# Nanobody mutations against a Yoonia Beta/Gamma crystallin

Target, Beta/Gamma crystallin from Yoonia (possibly a single domain of it): MLKILLCLMVFASPALAQEPMNATQFETYVEGRTITFLYPGGSTGTESYLTNRRVMWSSQEGICLYGVWYASKGDICFRYDHDPIPKCWRVYLEPDGMRSIFTNNPPYTEIYEMRDRTDPLICHDLNS

Starting nanobody binder, numbered sequentially along the chain: EVQLVESGGGLVQAGGSLRLSCVASGIDIGKHFMAWYRQPPGNERDWVATITGDHTAYADSVKGRFTVSRDNAKNTLYLQMNSLEPEDTATYYCWDFSNDIWGQGTLVTVSS

Predicted starting complex, target first:
């Protein structure tokens, strides 16, 4: 009886994450974390994921963007407070971290989670 | 204060060329994901071109005709537009993804 359950696991390959992350998967992965992302040109940006789907983003020390994320049409979208145009990403979780494809237009620009590096997020605009 | 200021727009005949500039202050554009967008009259903003590091990409409608580049020493983003068509008429914006800041735009009008 117990050996039959083991047979079900023999070919249950984790071919699994060919689908983009949904809202629940994304929230579970990111909430409470600070994650640094790598652009194709070698520059980086860092995002802190707060409660209630709030975010803080910085790619230049002392300058931060504040906003929210939400799911839309299979994408994870970010709306920052001063920009009415959301930034949307198709997000895949791979063995070495998230791979995100920019989908606003067109879907070929990619950024990658840096699992081996987390830059602190430093904001100087809090004094106003 | 972070600012992007576009210039170089104007009236040009079809088949002509223009070079747009976007001068940045308060940021180092060499470290940022930068793009050009355009807004045709009465329409939404459309992506035109992207540059991050030395990596560039273009919308199909402008590929082969437009070139995005930057001069990091001058902190300036450029869009060279060749073989202009009336359909290229729009307000052109530079965009700093990293700070989510748009310029004020520069109008390009292409007449037949």
């Amino acid at each position: 009886m117990l050996k039959i359950l083991l047979c079900l696991m023999v070919f249950a390959s984790p071919a699994l994450a060919q689908e983009p992350m949904n809202a629940t998967q994304f929230e579970t992965y990111v909430e409470g974390r600070t994650i640094t992302f790598l652009y194709p040109g070698g520059s980086t940006g860092t995002e802190s994921y707060l409660t209630n789907r709030r975010v803080m983003w910085s790619s230049q020390e002392g300058i931060c963007l504040y906003g929210v994320w939400y799911a839309s049409k299979g994408d994870i979208c970010f709306r920052y407070d001063h920009d009415p145009i959301p930034k949307c990403w198709r997000v895949y979780l791979e063995p070495d971290g998230m791979r995100s494809i920019f989908t606003n237009n067109p879907p070929y620009t990619e950024i990658y989670e840096m699992r081996d590096r987390t830059d602190p997020l430093i904001c100087h605009d809090l004094n106003s | 204060e972070v600012q992007l200021v576009e210039s170089g727009g104007g009236l040009v005949q079809a088949g002509g060329s223009l070079r747009l500039s976007c001068v940045a202050s308060g940021i180092d554009i060499g470290k940022h994901f930068m793009a050009w967008y355009r807004q045709p009259p009465g329409n939404e903003r459309d992506w035109v071109a992207t540059i991050t590091g030395d990596h560039t990409a273009y919308a199909d409608s402008v590929k082969g005709r437009f070139t995005v580049s930057r001069d990091n020493a001058k902190n300036t983003l450029y869009l060279q537009m060749n073989s202009l068509e009336p359909e290229d008429t729009a307000t052109y914006y530079c965009w700093d993804f990293s700070n989510d800041i748009w310029g004020q735009g520069t109008l390009v009008t292409v007449s037949s």

All structures and binding effects described here are computed predictions, not measurements.

## Trial 1

The binder's CDR3 receives Asn99 to Gln and Asp100 to Thr. The starting design has no reliable pose, so neither original residue has assignable contacts. After these mutations, the binder is predicted to bind tighter, and the variant becomes the running best.

Gln99 hydrogen-bonds to target Ser59 and Glu61. Thr100 rests against target Leu65, Asp83 and Lys87, hydrogen-bonding to the lysine. Removing a negative charge near target Asp83 may help, though either mutation could be responsible.

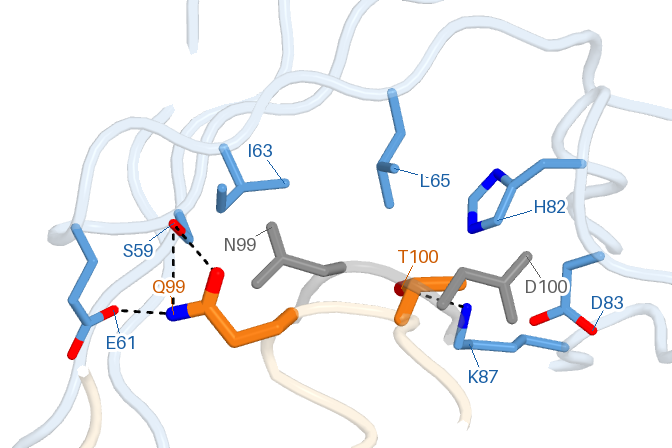
Asp100 to Thr and Asn99 to Gln near target Ser59, Glu61, Leu65, Asp83 and Lys87, with old side chains gray, new ones orange and target residues blue. Each close-up shows one of several predicted models, with close polar atoms joined by dashes; some don't hold up in repeat predictions, and the text doesn't count them.

## Trial 2

The mutations are Gly26 to Asn in CDR1 and Thr50 to Asn in CDR2. Gly26 grazes target Glu61, while Thr50 hydrogen-bonds to target Asn105 and lies against Pro107. In silico, affinity falls far below that of the running best.

No dependable pose emerges. Asparagine remains polar but lacks threonine's methyl group, which may suit the proline; losing glycine's flexibility could also matter.

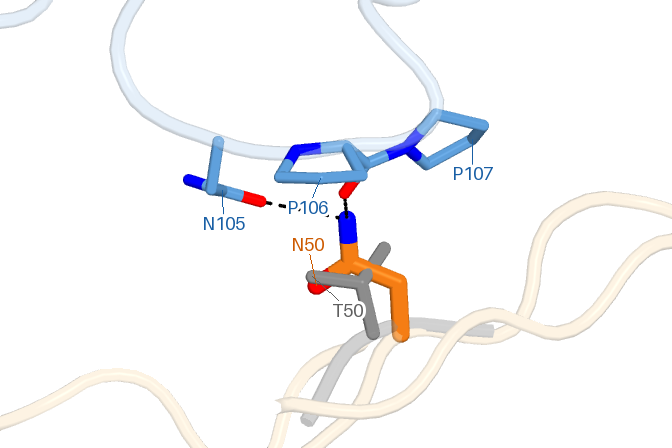
Thr50 to Asn beside target Asn105, Pro106 and Pro107.

## Trial 3

Thr50 to Val is paired with Thr100 to Ala. These binder threonines hydrogen-bond to target Asn105 and Lys87, respectively. The variant shows greatly reduced predicted binding.

Its placement is uncertain. Both mutations remove a hydroxyl, and alanine also offers less surface to target Leu65, so polar and nonpolar losses may both contribute.

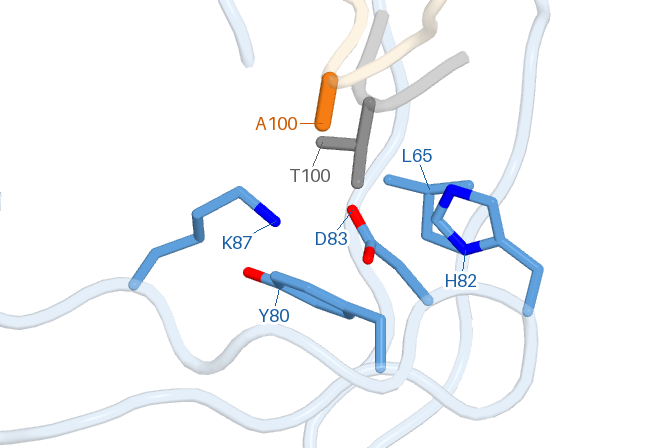
Thr100 to Ala among target Leu65, Tyr80, Asp83 and Lys87.

## Trial 4

The binder takes Phe33 to Leu and Phe97 to Tyr. Phe33 touches target Phe102 and Thr109, and Phe97 nestles among target Tyr39, Lys87, Trp89 and Phe102. For this pair, modelled binding worsens.

The variant has no settled pose. The largely aromatic target patch may favor plain phenyl rings: leucine gives up a flat face, and tyrosine adds a hydroxyl that is costly to bury without a partner.

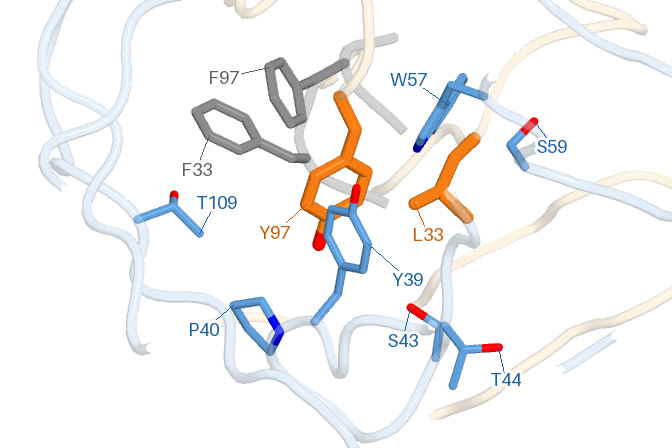
Phe97 to Tyr and Phe33 to Leu near target Tyr39, Pro40, Ser43 and Thr109.

## Trial 5

Next come Thr50 to Ala and Phe97 to His. Thr50 meets target Asn105 and Pro107, while Phe97 occupies the aromatic patch. After these mutations, the binder is expected to bind more loosely.

New contacts cannot be assigned. Alanine's side chain cannot hydrogen-bond, and histidine's smaller, more polar ring is plausibly a poorer match for target Trp89 and Phe102.

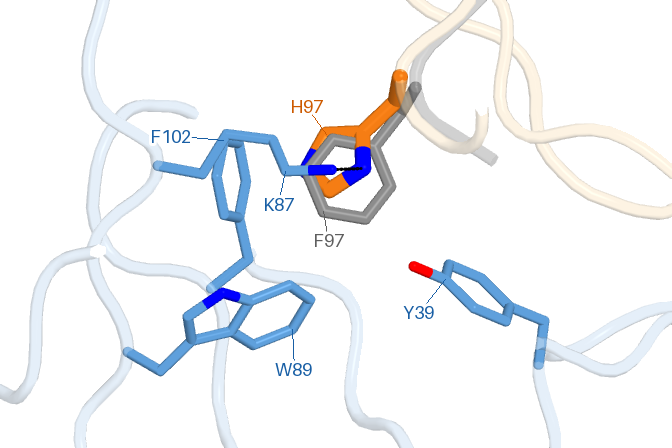
Phe97 to His amid target Tyr39, Lys87, Trp89 and Phe102.

## Trial 6

Ile27 to Val accompanies Phe97 to Tyr. The binder's Ile27 leans on target Glu61, and Phe97 on the aromatic patch. Computed affinity declines sharply relative to the running best.

The pose is unresolved. Tyr97 has now appeared in two variants predicted to be weaker, which casts suspicion on its hydroxyl, although shortening residue 27 may add to the loss.

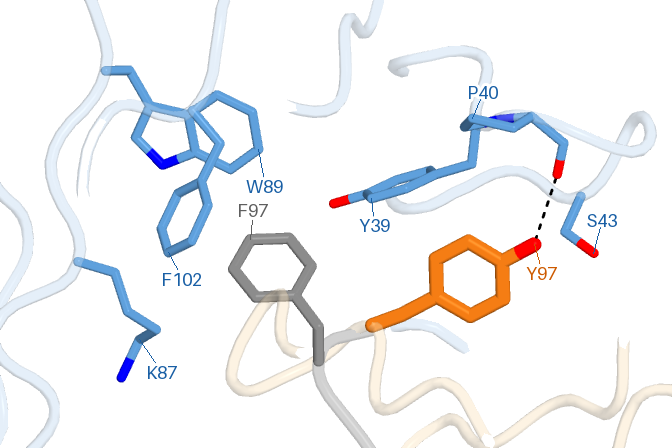
Phe97 to Tyr with target Tyr39, Lys87, Trp89 and Phe102.

## Trial 7

This trial combines Lys31 to Val with Phe97 to Met. Lys31 has a backbone hydrogen bond with target Ser43, and Phe97 contacts the target's aromatic rings and Lys87. The variant shows reduced predicted binding.

No trustworthy pose results. Methionine is hydrophobic but flexible and ringless, suggesting that shape matters at position 97. Branched valine might also disturb the CDR1 backbone.

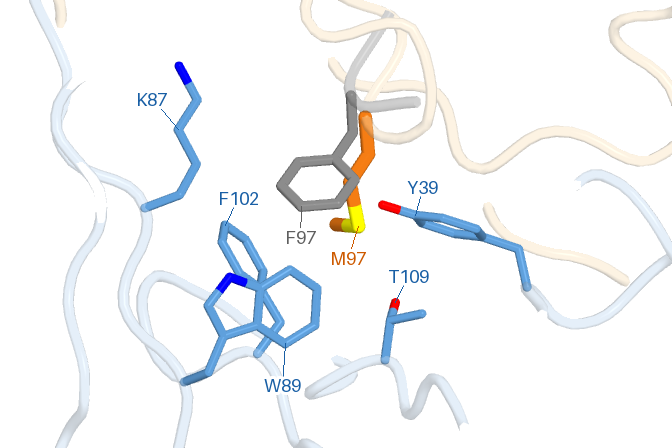
Phe97 to Met near target Tyr39, Lys87, Trp89 and Phe102.

## Trial 8

The mutations are His32 to Arg and Gln99 to Ser. Both original binder residues hydrogen-bond to target Glu61, and Gln99 also bonds to target Ser59. Here modelled binding improves, and both mutations enter the running best.

Arg32 only brushes target Pro40 and Ser43, and Ser99 skims target Ser59, Gln60 and Leu65. Binder Val2 gains contact and a backbone hydrogen bond with target Gln60. Meanwhile, binder Ile27 leaves target Glu61, and Thr100 loses its bond to target Lys87. The binder may be settling differently, but these contacts do not clearly explain the gain.

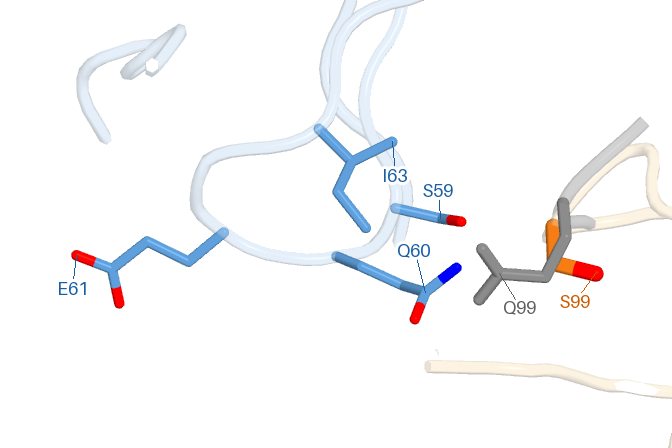
Gln99 to Ser beside target Ser59, Gln60, Glu61 and Ile63.

## Trial 9

Ala57 to Tyr joins Phe97 to Gly. The binder's Ala57 sits against target Pro106, and Phe97 against target Tyr39, Trp89 and Phe102. After these mutations, the binder is predicted to bind far more loosely.

It cannot be placed reliably. Glycine would leave the aromatic patch uncovered, while tyrosine may crowd the target's proline loop.

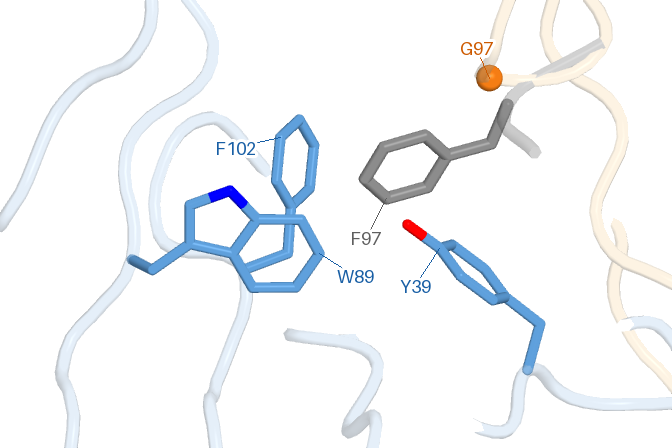
Phe97 to Gly, laid onto the earlier design's pose, with target Tyr39, Trp89 and Phe102.

## Trial 10

The binder receives Arg32 to Tyr and Ser99 to Val. Arg32 lightly touches target Pro40 and Ser43, and Ser99 has faint contact with target Ser59, Gln60 and Leu65. In silico, affinity drops steeply.

There is no credible pose, and such light contacts explain little. A rigid ring at 32 or a branched side chain at 99 may fit the binder's loops poorly.

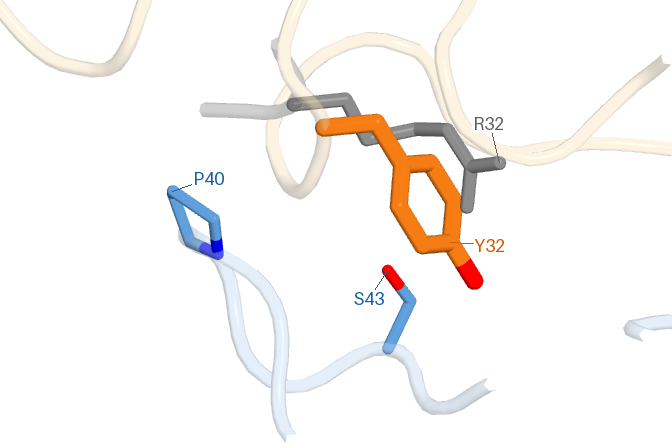
Arg32 to Tyr, laid onto the earlier design's pose, near target Pro40 and Ser43.

## Trial 11

Arg32 to Lys comes with Thr50 to Arg. Arg32 lies at the edge of target Pro40 and Ser43, while Thr50 engages target Asn105 and Pro107. The variant shows much weaker predicted binding.

Its orientation is undetermined. Lysine preserves the charge at 32, so the likelier cause is a long, charged arginine replacing compact threonine against the target loop.

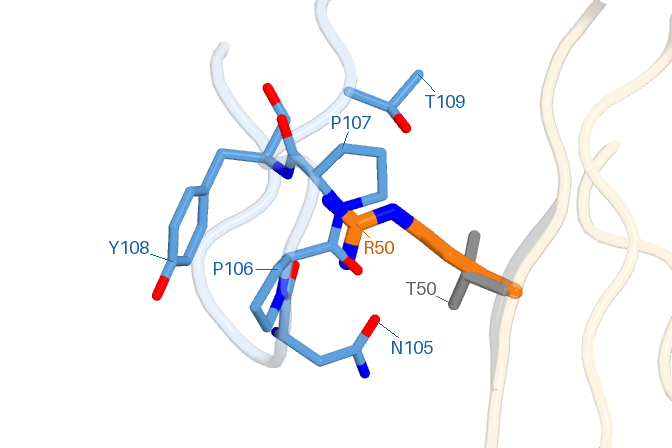
Thr50 to Arg, laid onto the earlier design's pose, along target Asn105 through Thr109.

## Trial 12

The mutations are Thr50 to Ile and Phe97 to Leu. Thr50 hydrogen-bonds to target Asn105, and Phe97 contacts target Tyr39, Trp89 and Phe102. For this combination, modelled binding worsens greatly.

No convincing pose forms. With a hydroxyl and a ring both gone, hydrophobic character alone seems insufficient, though the two effects cannot be separated.

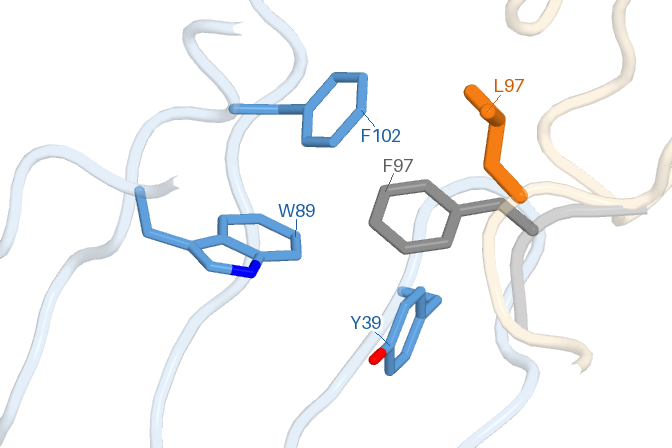
Phe97 to Leu, laid onto the earlier design's pose, among target Tyr39, Trp89 and Phe102.

## Trial 13

Arg32 to Leu is paired with Thr100 to Leu. Arg32 grazes target Pro40 and Ser43, and Thr100 rests on target Leu65. After these mutations, the binder is expected to bind much tighter, making this the running best.

Leu32 lies against target Gly41. Leu100 reaches target Trp57, Leu65 and Tyr80, with a backbone hydrogen bond to His82. Binder Phe33 gains target Tyr39 and Pro40, and binder Thr52 gains target Thr109, although Phe97 loses target Trp89. Leucine plausibly fills the hydrophobic pocket better than threonine, while Leu32 covers the surface that glycine leaves exposed. Neither can be credited alone.

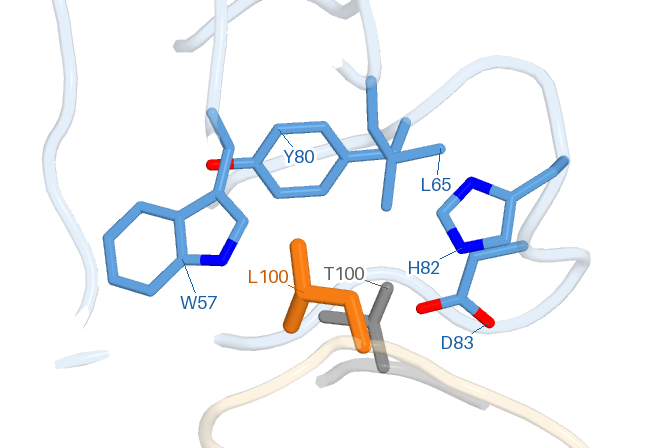
Thr100 to Leu among target Trp57, Leu65, Tyr80 and His82.

## Trial 14

The binder takes Leu32 to Asn and Ser98 to Phe. Leu32 covers target Gly41. Ser98 touches target Tyr39, hydrogen-bonds to Ser43 and has a backbone hydrogen bond with Trp57. Computed affinity falls well below that of the running best.

The pose becomes uncertain. Phenylalanine removes the hydroxyl and probably crowds a site suited to serine, while asparagine makes position 32 polar.

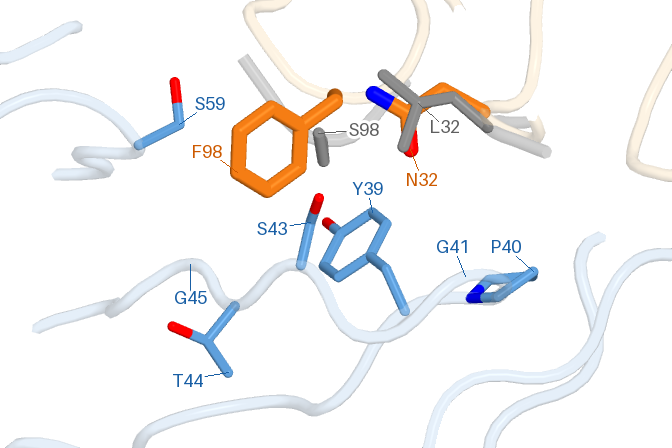
Ser98 to Phe and Leu32 to Asn near target Tyr39, Gly41 and Ser43.

## Trial 15

Leu32 to Arg accompanies Leu100 to Asn. Leu32 contacts target Gly41, and Leu100 sits among target Trp57, Leu65 and Tyr80. The variant shows strongly reduced predicted binding.

Arg32 forms a salt bridge with target Glu61. Asn100 still touches target Trp57 and Leu65 and hydrogen-bonds to Asp83 and Lys87, but loses Tyr80 and His82. Binder Val2 shifts from target Gln60 to Glu61, and Phe33 leaves target Tyr39. The new polar bonds, which must compete with water, apparently fail to repay the lost hydrophobic contact.

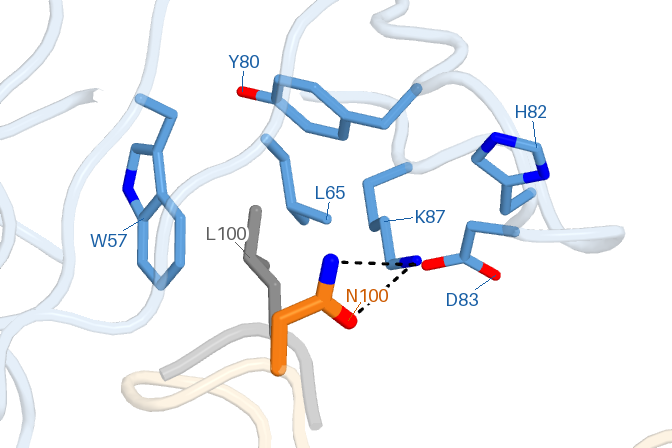
Leu100 to Asn with target Trp57, Leu65, Tyr80, Asp83 and Lys87.

## Trial 16

This trial combines Thr52 to Asn with Ser98 to Trp. Thr52 touches target Pro40 and hydrogen-bonds to Thr109, while Ser98 bonds to target Ser43 and Trp57. Here modelled binding worsens substantially.

Asn52 only skims target Pro107 and Thr109. Trp98 spreads across target Tyr39, Ser43, Thr44, Gly45 and Ser59 without serine's hydrogen bonds. Some contacts form elsewhere, but binder Leu32, Phe33 and Trp95 lose target Gly41, Pro40 and Asp83, respectively. The bulky ring may displace its neighbors.

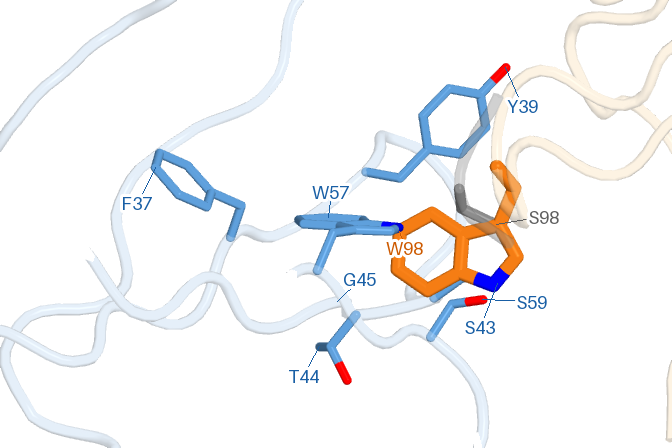
Ser98 to Trp beside target Tyr39, Ser43, Thr44, Gly45 and Ser59.

## Trial 17

The mutations are Leu32 to Gly and Phe33 to Leu. Leu32 meets target Gly41, and Phe33 spans target Tyr39, Pro40, Phe102 and Thr109. After these mutations, the binder is predicted to bind far more weakly.

Gly32 makes no lasting contact, and Leu33 keeps only target Tyr39 and Thr109. Binder Ser98 gains a backbone hydrogen bond with target Ser59, but binder Thr52, Trp95 and Phe97 lose packing against target Thr109, Asp83 and Lys87, respectively. Shrinking both CDR1 side chains seems to loosen the wider interface.

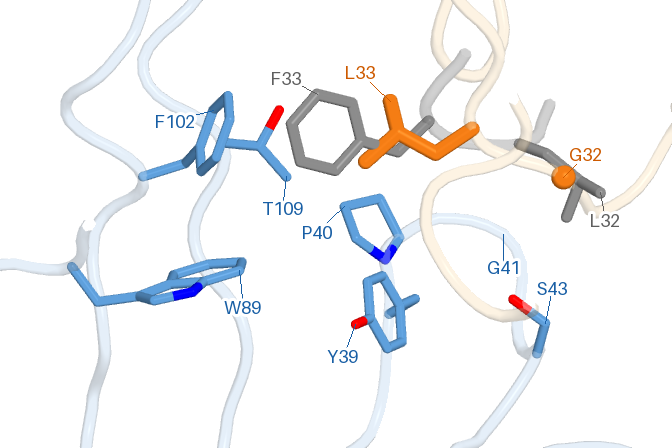
Phe33 to Leu and Leu32 to Gly near target Tyr39, Pro40, Gly41, Phe102 and Thr109.

## Trial 18

Leu32 to Ser is paired with Phe33 to Leu. The original binder residues cover target Gly41 and the neighboring Tyr39, Pro40, Phe102 and Thr109. In silico, affinity declines markedly.

Ser32 finds no steady partner, and Leu33 retains only target Thr109. Binder Thr52, Trp95 and Phe97 lose the same contacts as in trial 17. The shared loss of the phenyl ring is a plausible cause, but both variants also give up Leu32.

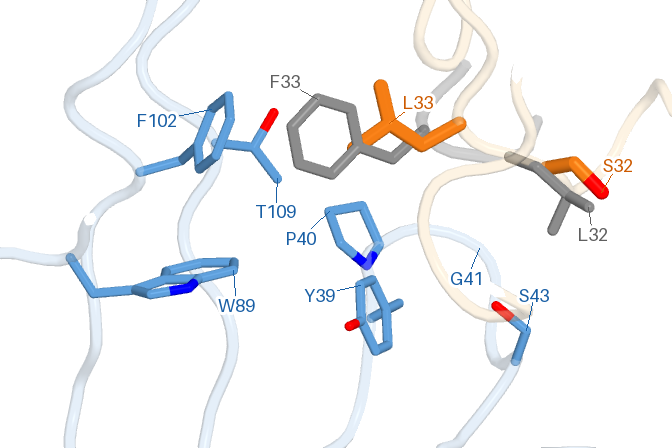
Phe33 to Leu and Leu32 to Ser with target Tyr39, Pro40, Gly41, Phe102 and Thr109.

## What the predictions favor

The best design overall comes from trial 13: EVQLVESGGGLVQAGGSLRLSCVASGIDIGKLFMAWYRQPPGNERDWVATITGDHTAYADSVKGRFTVSRDNAKNTLYLQMNSLEPEDTATYYCWDFSSLIWGQGTLVTVSS

It differs from the start by His32 to Leu, Asn99 to Ser and Asp100 to Leu, with far stronger predicted binding and a confidently modelled interface.

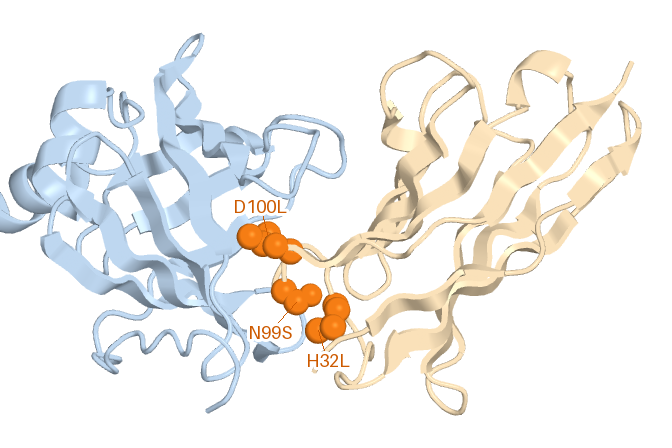
The final complex, with the target pale blue, the binder pale orange and side chains that differ from the start as orange spheres.

The predictions favor a hydrophobic center: binder Phe33 and Phe97 against target Tyr39 and Phe102, Leu100 among target Trp57, Leu65 and Tyr80, and Leu32 over target Gly41. Compact hydroxyl-bearing residues suit the surrounding sites, with binder Ser98 bonding to target Ser43, Thr52 bonding to target Thr109, and Thr50 beside target Pro107. Small residues also appear to suit positions 57 and 99.

Untested contacts complete the interface. Binder Tyr37, Arg45, Trp95 and Trp102 cover the target's Asp83 to Lys87 stretch, Trp47 meets target Asn105 and Pro106, and Val2 meets target Gln60.

Mutations were always made in pairs, so individual preferences remain inferences. With that caution, the predictions argue against replacing either central phenylalanine or the threonines at 50 and 52, putting large rings at 98, shrinking Leu32, or trading the leucines' nonpolar contacts for hydrogen bonds and salt bridges.